This note concerns the phosphonate C-P lyase system protein PhnH from Acetobacteraceae, one of the proteins bacteria use to draw phosphorus from phosphonates. The chemical problem is a mixed surface. Greasy side chains and prolines lie close to arginines and aspartates, so a binder must bury nonpolar groups in some places and answer charge in others, often from the same helix. Everything below is computed, not measured: both the structures and the judgements of binding come from a model's own assessment of the interface.

The target sequence is MTLDKPGFTDPVTEAQACFRSVLSAMSRPGRIVAMSHSIAAPPLDPATASVLLTLVDADVTLWLDEALSPSWDWLAFHAGVVRAPSLGEAAFVCVTTLPPLADVFAGTDAAPENAATVIVQVPALVDGPRLTLYGPGLEAPAVIAPQGLPADFVTQWEGNHRLFPRGVDLLLCAGGAFLALPRSVRIGEG

The starting binder, a 66-residue minibinder, is MRRREEEFYEVWQEFLEELLENVPDGDREFAFEFVDTFDYKFLRVLRRLYGGDDDDDVLRRRRRRR

In silico complex, binder last:
């Protein structure tokens, strides 16, 4: 169904621009970064689709939740993705509802860089419960208010942060924009 | 041609400058450790978007773990 939807119009240039946006979001956690162009490939939001085509390829595994599972053929065609055998073995996780972070691969002591990158397609990046972010990239604390995170998100994230240098990194995508929550960030409520 | 390698360097330098210029007191060592992890995390993507055949050896060396 979405198989016939195009990916990037100019794949090299647009993937490079998206990757710069990912790095920009990671350098300033919580900064909302907007895509200059959009991909129309439902059920993926434009930012979700752009991030996946940029970060995922045939050399890594991907897990999708049921809501996004119609996108498998489209992603196979445009990015050559390999399905992860399980959530806990995936290098990339893309979901509409965040699973327990303890079930996601957080890397190893020898190779913390292999931790999963979790891409969560949320309803909105604003007007949800307030979270305060602290850590590298944040001279002063930053405030975000995404919708769609679980009620115990801060507790789960505290556990993820304690694993450092292991830990997962999050990208929260909504519409044509996203923000990043790398493993280095501490998060509090309010 | 080396234009793609120069773009790779520029992109990475922009990231490092933005991140490391905004580090709270007491987080400096932590920030450097995060940068080291993050450099290896997306190396595959950097190679795909900016690398060539000669860059494979550089990327393999950067994947070494201690």

The starting binder docks through two helices and the loop between them. On helix 1, Phe15 packs against the target's Leu23, Met26 and Ser27, while Glu18 forms salt bridges with the target's Arg28 and Arg31. In the loop, Asn22 pairs backbone to backbone with the target's Gly137 and Leu138. Helix 2 carries most of the contact. Its Phe30 and Phe34 meet the target's Phe164, Phe42 and Val45 cover Phe19 and Leu55, and Lys41, Arg44 and Arg48 form salt bridges with Asp169 and Asp57. This design is the first current lead.

## Trial 1: position 34

The mutation is tyrosine in place of Phe34, on helix 2. It scores far below the current lead, which stays as it was. Phe34 packs against the target's Phe164, Pro182, Arg183 and Ser184, and Tyr34 touches the same four residues. The new element is a hydroxyl group, and a likely reading is that this polar group is poorly served where the phenylalanine ring was comfortable. Nearby, the binder's Lys41 and Arg44 lose their packing on Asp169 and Asp57.

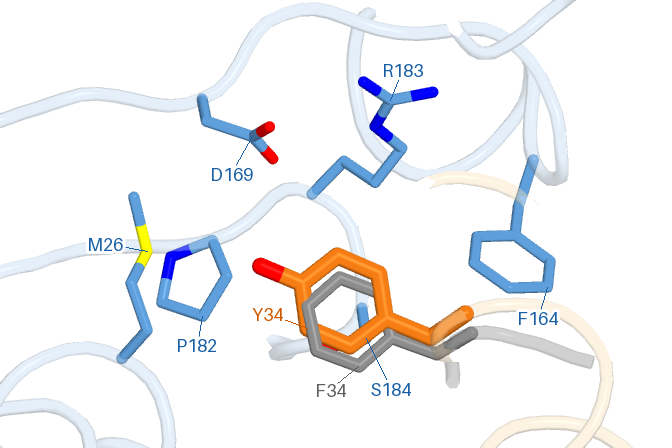
Tyrosine in place of Phe34, with the old side chain in gray, the new one in orange and target residues including Phe164, Pro182 and Arg183 in blue. In every panel, a dashed line is a polar contact in that particular model; the discussion ignores those that don't recur across predictions.

## Trial 2: positions 19, 33 and 34

Three mutations come together: alanine in place of Leu19, lysine in place of Glu33 and tyrosine in place of Phe34. The set is expected to hurt, and the current lead is kept. Leu19, on helix 1, packs on the target's Ser27 and Pro136, and the much smaller alanine leaves only a slight touch there. Lys33 still packs on Phe164, as Glu33 does, but with the opposite charge. Tyr34 again keeps its predecessor's neighbors. The binder's Glu21 gains a salt bridge with Arg28, while Asn22 loses its backbone pairing with Gly137. Lost nonpolar cover at position 19 may contribute, but the trial cannot divide the blame.

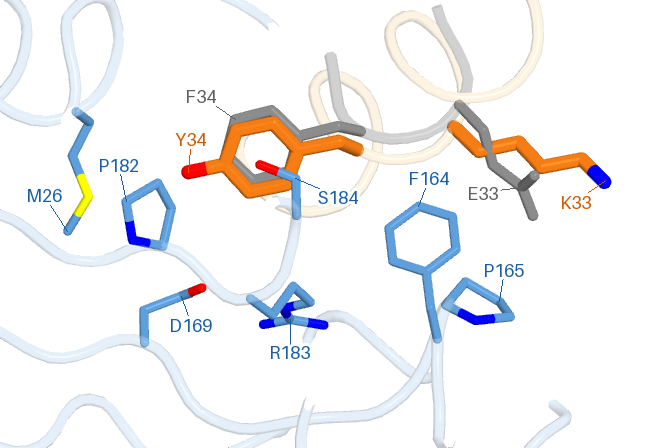
Tyrosine in place of Phe34 and lysine in place of Glu33, near the target's Phe164, Pro165 and Arg183.

## Trial 3: positions 34, 49 and 65

Here tyrosine replaces Phe34, valine replaces Leu49 and isoleucine replaces Arg65. Predicted binding falls far below the current lead, so none of the three is carried forward. Tyr34 repeats the contacts seen before. Val49, near the end of helix 2, still packs on the target's Ala15 and Gln16 and keeps its backbone hydrogen bond to Gln16, but it no longer reaches Phe19, which fits its shorter side chain. Position 65 has no steady target contact with either residue. Since Tyr34 also scores far below the lead when alone, it may account for much of the drop; the share due to Val49 remains unknown.

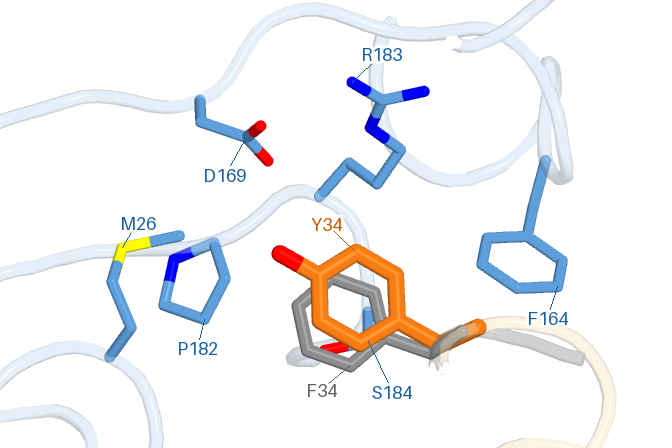
Tyrosine in place of Phe34, shown with the target's Phe164, Pro182, Arg183 and Ser184.

## Trial 4: position 18

Histidine in place of Glu18, on helix 1, scores level with the current lead, and the lead is unchanged. Glu18 packs on the target's Ser27 and Arg28 and forms salt bridges with Arg28 and Arg31. His18 keeps the packing but gives up both salt bridges; in return, its side chain hydrogen-bonds to the backbone of Ser27 and Gly137. The simplest inference is an even trade, with new polar contacts making up for the lost charge pairing.

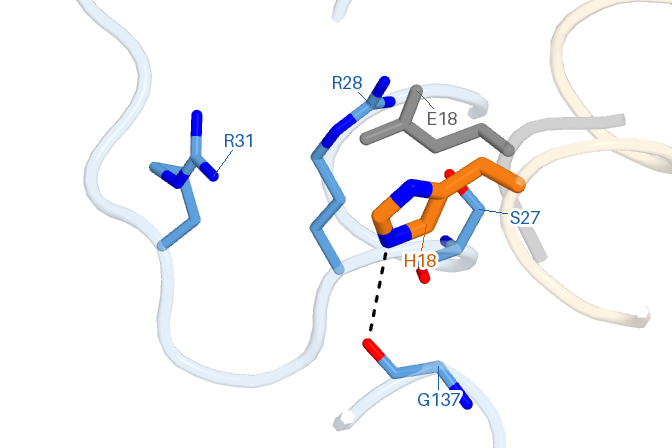
Histidine in place of Glu18, beside the target's Ser27, Arg28, Arg31 and Gly137.

## Trial 5: position 38

The mutation is tyrosine in place of Phe38, on helix 2. It is expected to hurt badly, scoring far below the current lead, which remains in place. Both side chains pack on the target's Met26, so the direct contact does not separate them. As at position 34, the change adds a hydroxyl to an aromatic ring, and that added polarity beside a nonpolar methionine is a plausible cost. Farther away, the binder's Asn22 loses its backbone pairing with Leu138, and Pro24 loses its packing on Gly135 and Leu138.

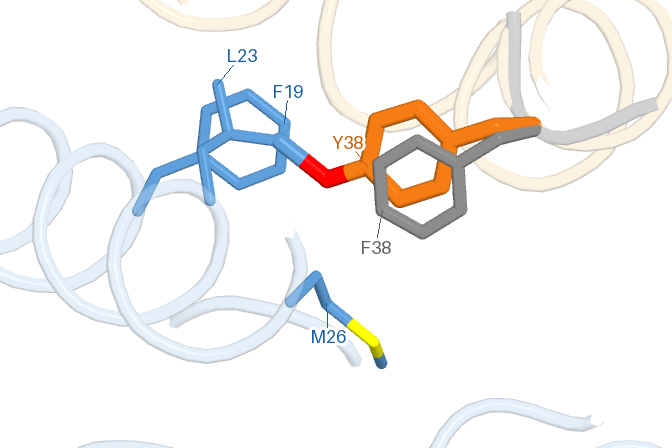
Tyrosine in place of Phe38, with the target's Phe19, Leu23 and Met26.

## Trial 6: positions 7, 27 and 49

Proline replaces Glu7, glutamine replaces Asp27 and lysine replaces Leu49. Together they score below the current lead and are set aside. Positions 7 and 27 make only slight contact with the target before and after, the first with Gln16 and the second with Gly135 and Pro136. Position 49 changes more. Leu49 packs on Ala15, Gln16 and Phe19, and its backbone hydrogen-bonds to Gln16. Lys49 leaves all of these, packs on Thr54 and hydrogen-bonds through its side chain to the backbone of Leu53 and Val56. Replacing a greasy side chain with a charged one probably costs something here, though the other two mutations cannot be ruled out as causes.

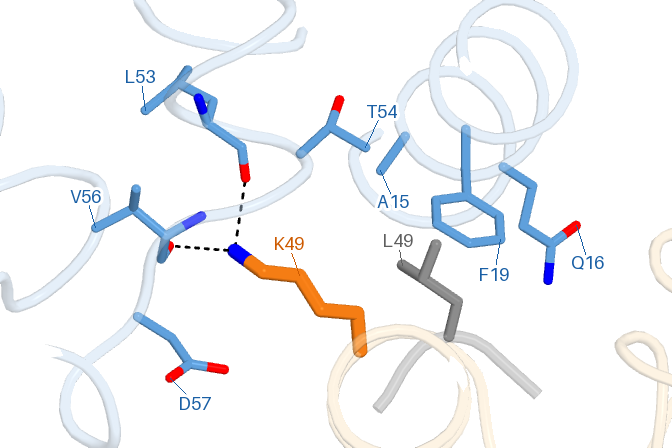
Lysine in place of Leu49, among the target's Gln16, Phe19, Leu53, Thr54 and Val56.

## Trial 7: position 31

With glycine in place of Ala31, on helix 2, the design scores below the current lead, and alanine stays. Ala31 packs on the target's Pro136, whereas Gly31 hardly reaches it. The likely loss is the small nonpolar contact that the methyl group provides. Other contacts shift in both directions: the binder's Tyr50 gains a hydrogen bond to the backbone of Gln16, while Pro24 no longer packs on Gly135, nor Lys41 on Asp169.

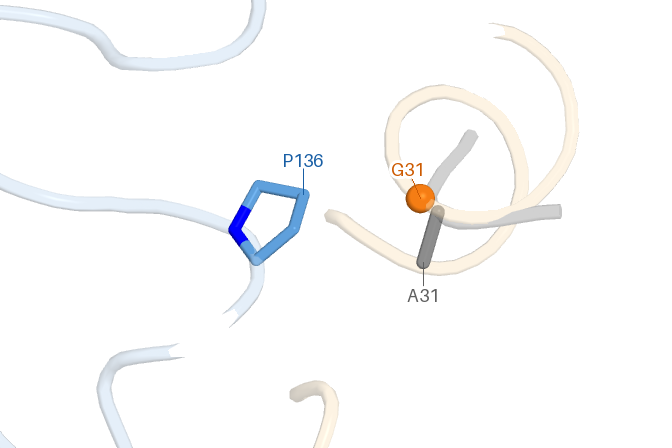
Glycine in place of Ala31, facing the target's Pro136.

## Trial 8: position 33

Leucine in place of Glu33, on helix 2, scores far below the current lead, which is retained. Glu33 packs on the target's Phe164, and so does Leu33. A greasy residue against a phenylalanine might seem an improvement, yet the prediction disagrees. The mutation removes a negative charge, which may matter to the wider charge balance, although Glu33 has no salt bridge of its own with the target. The binder's Lys41 also loses its salt bridge with Asp169.

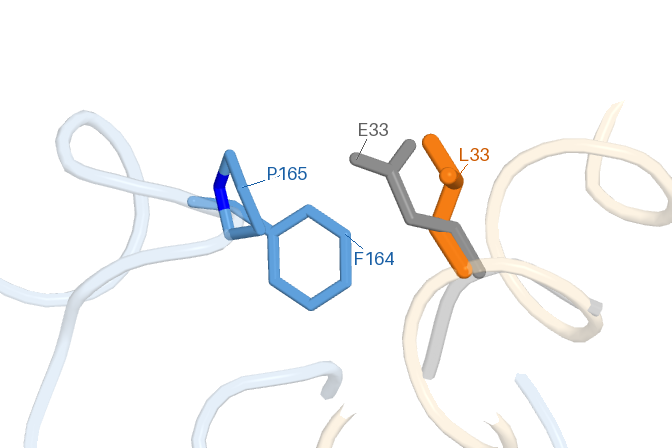
Leucine in place of Glu33, near the target's Phe164 and Pro165.

## Trial 9: position 50

The mutation is proline in place of Tyr50, at the end of helix 2. It scores far below the current lead, and Tyr50 is kept. In the lead, Tyr50 packs on the target's Gln16. The model does not settle on a reliable placement for the proline variant, so there are no new contacts to interpret, and the size of the fall cannot be traced to any one of them.

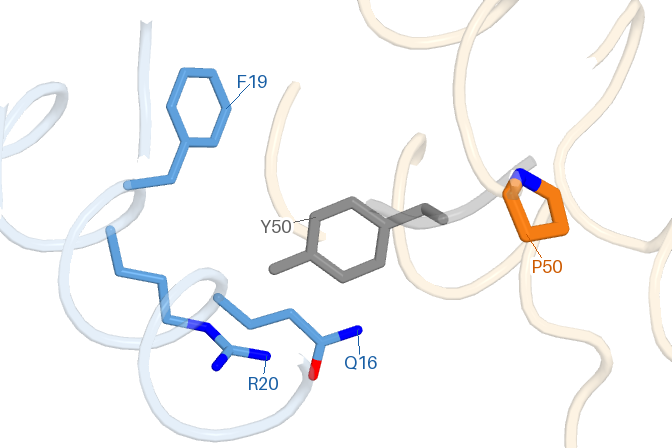
Proline in place of Tyr50, laid onto the earlier design's pose near the target's Gln16, Phe19 and Arg20.

## Trial 10: position 19

Isoleucine in place of Leu19 is expected to hurt, and the current lead does not change. Leu19 packs on both Ser27 and Pro136 of the target; Ile19 holds on to Ser27 but loses Pro136. The two residues are equally greasy and similar in size, so the difference probably lies in shape, with the branch of isoleucine closer to the helix backbone.

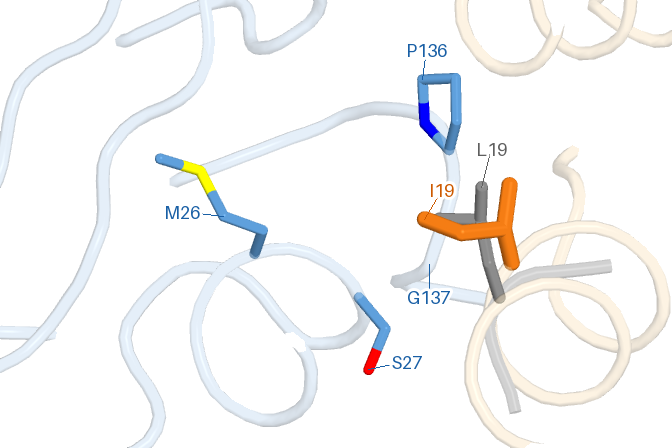
Isoleucine in place of Leu19, with the target's Met26, Ser27, Pro136 and Gly137.

## Trial 11: position 65

Tyrosine in place of Arg65, on helix 3, makes no clear difference to the predicted score, and the current lead stands. Neither side chain has a steady contact with the target. A position this remote would be expected to have little influence, even when a positive charge is exchanged for an aromatic ring.

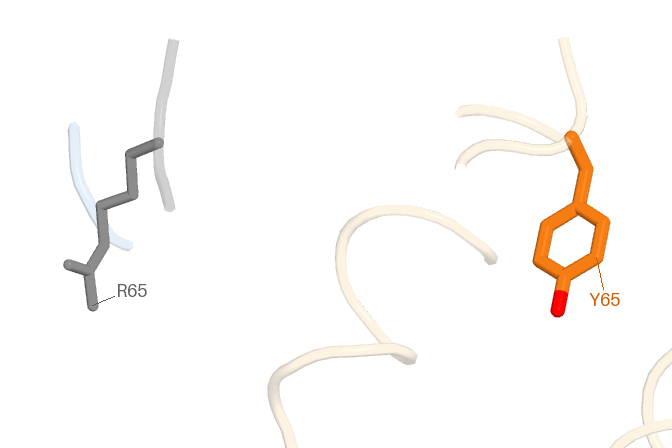
Tyrosine in place of Arg65, with the old binder laid onto the new pose and no target residue close enough to draw.

## Trial 12: position 33

Histidine now takes the place of Glu33. The result scores far below the current lead, and glutamate remains. His33 packs on the target's Phe164 and adds Pro165, so direct contact grows even as the prediction worsens. As with leucine, the full negative charge of glutamate is gone, which may be the common cost. Elsewhere the binder's Glu7 gains a salt bridge with Arg20, but Glu18 loses its packing on Ser27, Pro24 on Leu138 and Phe30 on Ser184.

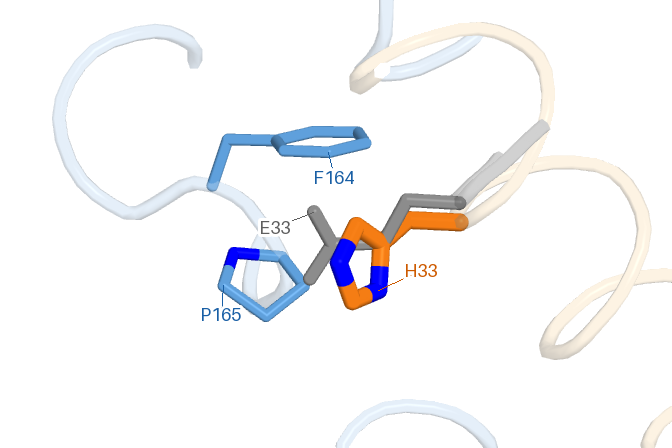
Histidine in place of Glu33, against the target's Phe164 and Pro165.

## Trial 13: position 46

The mutation is isoleucine in place of Leu46, on helix 2. It scores above the current lead and becomes the new one. Both residues pack on the target's Phe19. The binder's Tyr50 now packs on Phe19 as well, while Lys41 loses its hydrogen bond to the backbone of Ala115. The fuller cover over Phe19 may help, but the direct contact at position 46 is unchanged and does not explain the gain by itself.

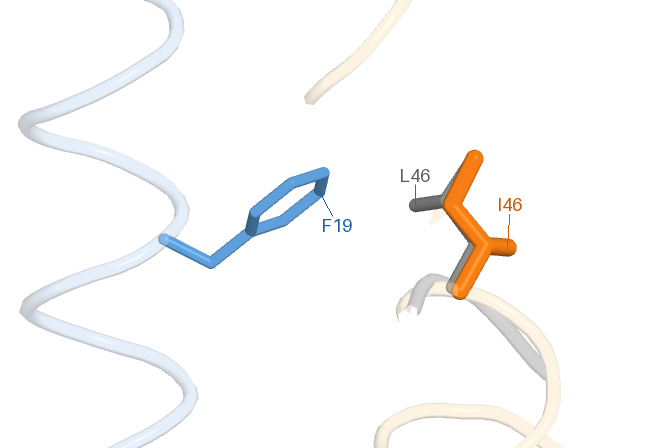
Isoleucine in place of Leu46, facing the target's Phe19.

## Trial 14: positions 11, 30 and 37

Three mutations are added to the lead carrying Ile46: isoleucine in place of Val11, glutamate in place of Phe30 and isoleucine in place of Thr37. The set scores above the current lead, and all three are carried forward. Ile11, on helix 1, packs on the target's Arg20 as valine did. On helix 2, Phe30 had packed on Pro136, His161, Phe164 and Ser184; Glu30 keeps only Phe164 from that group but hydrogen-bonds to His161. Ile37 retains Pro112 and Glu113 and extends to Pro165 and Arg183. A polar partner for His161 and broader nonpolar cover at position 37 both look favorable, but no variant separates the three.

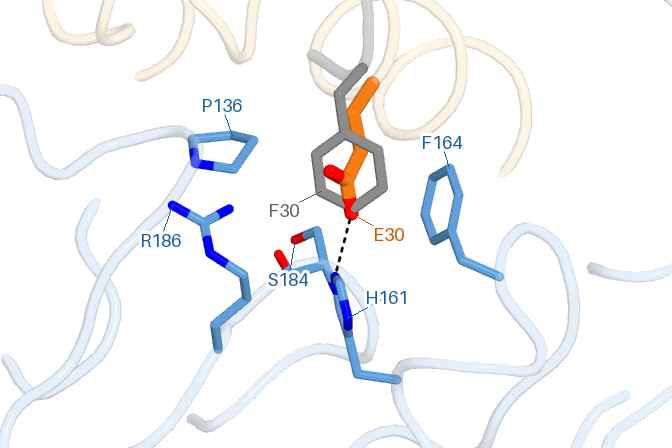
Glutamate in place of Phe30, with the target's Pro136, His161, Phe164, Ser184 and Arg186.

## Trial 15: position 50

Proline in place of Tyr50 is tried again, now on the updated lead. It scores below that lead, and tyrosine is kept. This time the placement can be read. Tyr50 packs on the target's Gln16 and Phe19, whereas Pro50 packs on Pro11 and Val12 instead. The neighboring Leu49 also loses its backbone hydrogen bond to Gln16. Losing the large aromatic side chain, and with it the cover over Phe19, is a reasonable explanation.

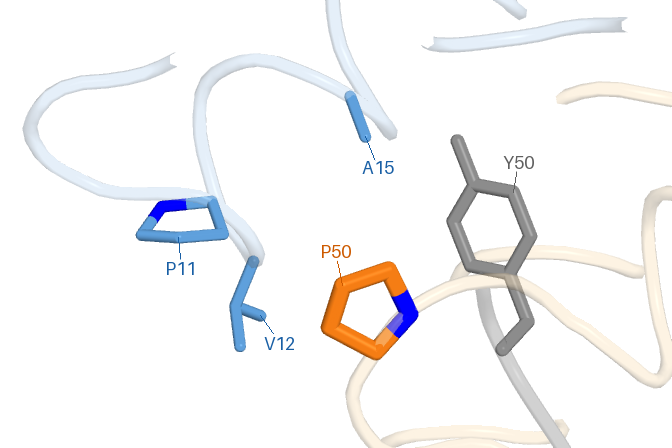
Proline in place of Tyr50, with the old binder laid onto the new pose near the target's Pro11, Val12 and Ala15.

## Trial 16: position 38

The mutation is methionine in place of Phe38. It scores above the current lead and is carried forward. In this lead Phe38 packs on the target's Met26 and Asp169; Met38 has only slight contact with Asp169 and Arg183. The design therefore gains in prediction while losing direct contact, which the contacts do not explain. What can be said is that a flexible nonpolar side chain is accepted where the tyrosine hydroxyl was not.

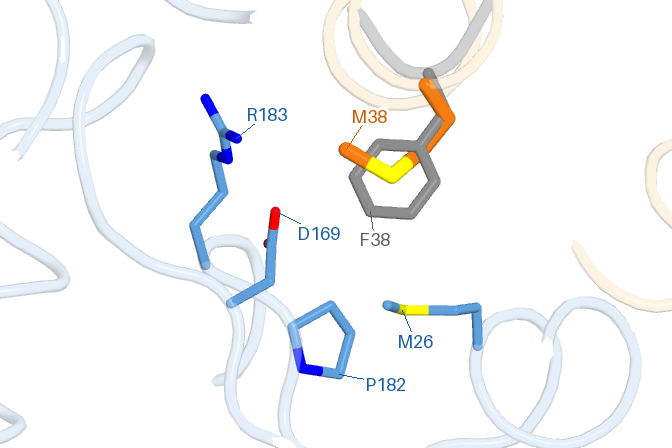
Methionine in place of Phe38, among the target's Met26, Asp169, Pro182 and Arg183.

## Trial 17: positions 11, 15 and 66

Lysine replaces Ile11, leucine replaces Phe15 and tyrosine replaces Arg66. The combination scores far below the current lead, and all three are dropped. Lys11 still packs on the target's Arg20, but now sets one positive charge near another, and the binder's Glu14 loses its salt bridge with that arginine. Leu15 keeps Leu23 and picks up Ser24 but gives up Met26 and Ser27. Position 66 goes from slight contact with Pro112 to none that is steady. Like charges near Arg20 are a likely cost, but the trial cannot rank the three changes.

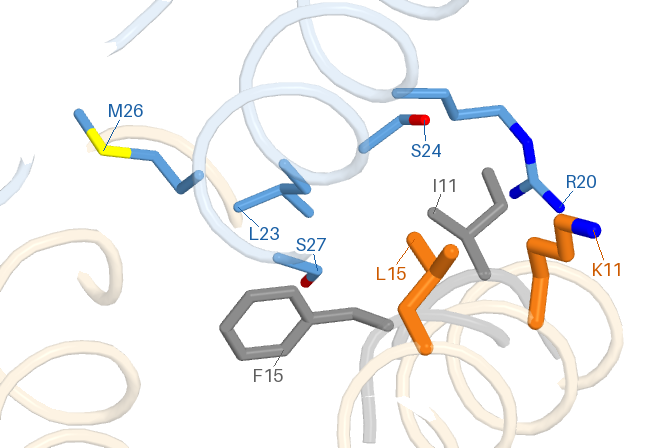
Leucine in place of Phe15 and lysine in place of Ile11, near the target's Arg20, Leu23, Met26 and Ser27.

## Trial 18: position 23

Serine in place of Val23, in the loop between helices 1 and 2, scores level with the current lead, so the lead is not replaced. Val23 has no steady contact with the target. Ser23 hydrogen-bonds through its side chain to the backbone of Gly137, but the adjacent Asn22 loses its own backbone pairing with that glycine, and Lys41 loses its salt bridge with Asp169. Gains and losses appear to cancel.

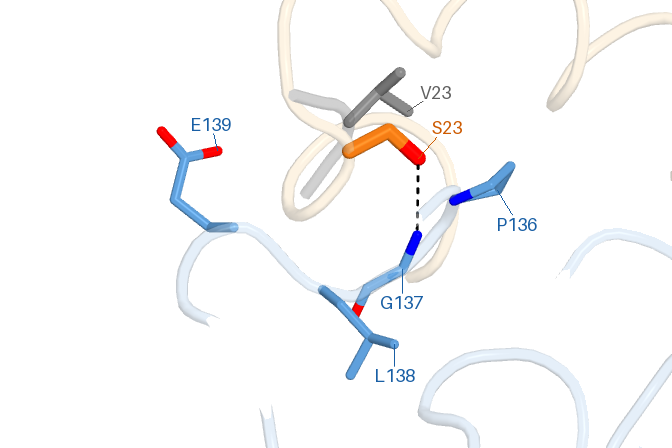
Serine in place of Val23, with the target's Pro136, Gly137, Leu138 and Glu139.

## The best design overall

The lead set in Trial 16 is the best of the series and is predicted to be far better than the starting binder. It carries Ile11, Glu30, Ile37, Met38 and Ile46.

The final binder sequence is MRRREEEFYEIWQEFLEELLENVPDGDREEAFEFVDIMDYKFLRVIRRLYGGDDDDDVLRRRRRRR

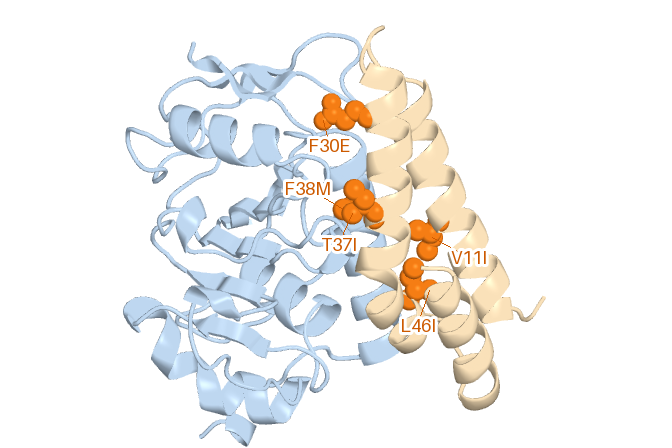
The whole final complex, with the target in pale blue, the binder in pale orange and the side chains that differ from the start as orange spheres.

## What this target wants from a binder

The predictions favor a helix 2 that is nonpolar in chosen places and charged in others. Position 34 wants phenylalanine against Phe164 and Pro182: tyrosine falls short alone and in both combinations that include it. Position 38 also disfavors tyrosine, yet accepts methionine over phenylalanine. Adding a hydroxyl to either ring is best avoided.

Position 33 favors glutamate. Leucine and histidine each score far lower, and lysine appears in a losing set, although contact with Phe164 survives every time. Position 31 needs at least alanine's methyl group against Pro136. Around Phe19, isoleucine at 46 and tyrosine at 50 are favored, with proline at 50 losing twice. Leucine at 49 looks sound, but its replacements were tested only in company.

On helix 1, leucine at 19 suits Ser27 and Pro136 better than isoleucine, and alanine lost as part of a set. Nonpolar residues at 11 and 15 seem preferable to lysine and leucine respectively, though those two were tested together. Isoleucine at 11, glutamate at 30 and isoleucine at 37 are supported as a group, not one by one.

Lys41, Arg44 and Arg48 answer the target's Asp169 and Asp57 in the final model. They were never mutated, so keeping them is advice drawn from their contacts alone. Positions 18, 23 and 65 tolerated the single changes tried and offer the most freedom for further design.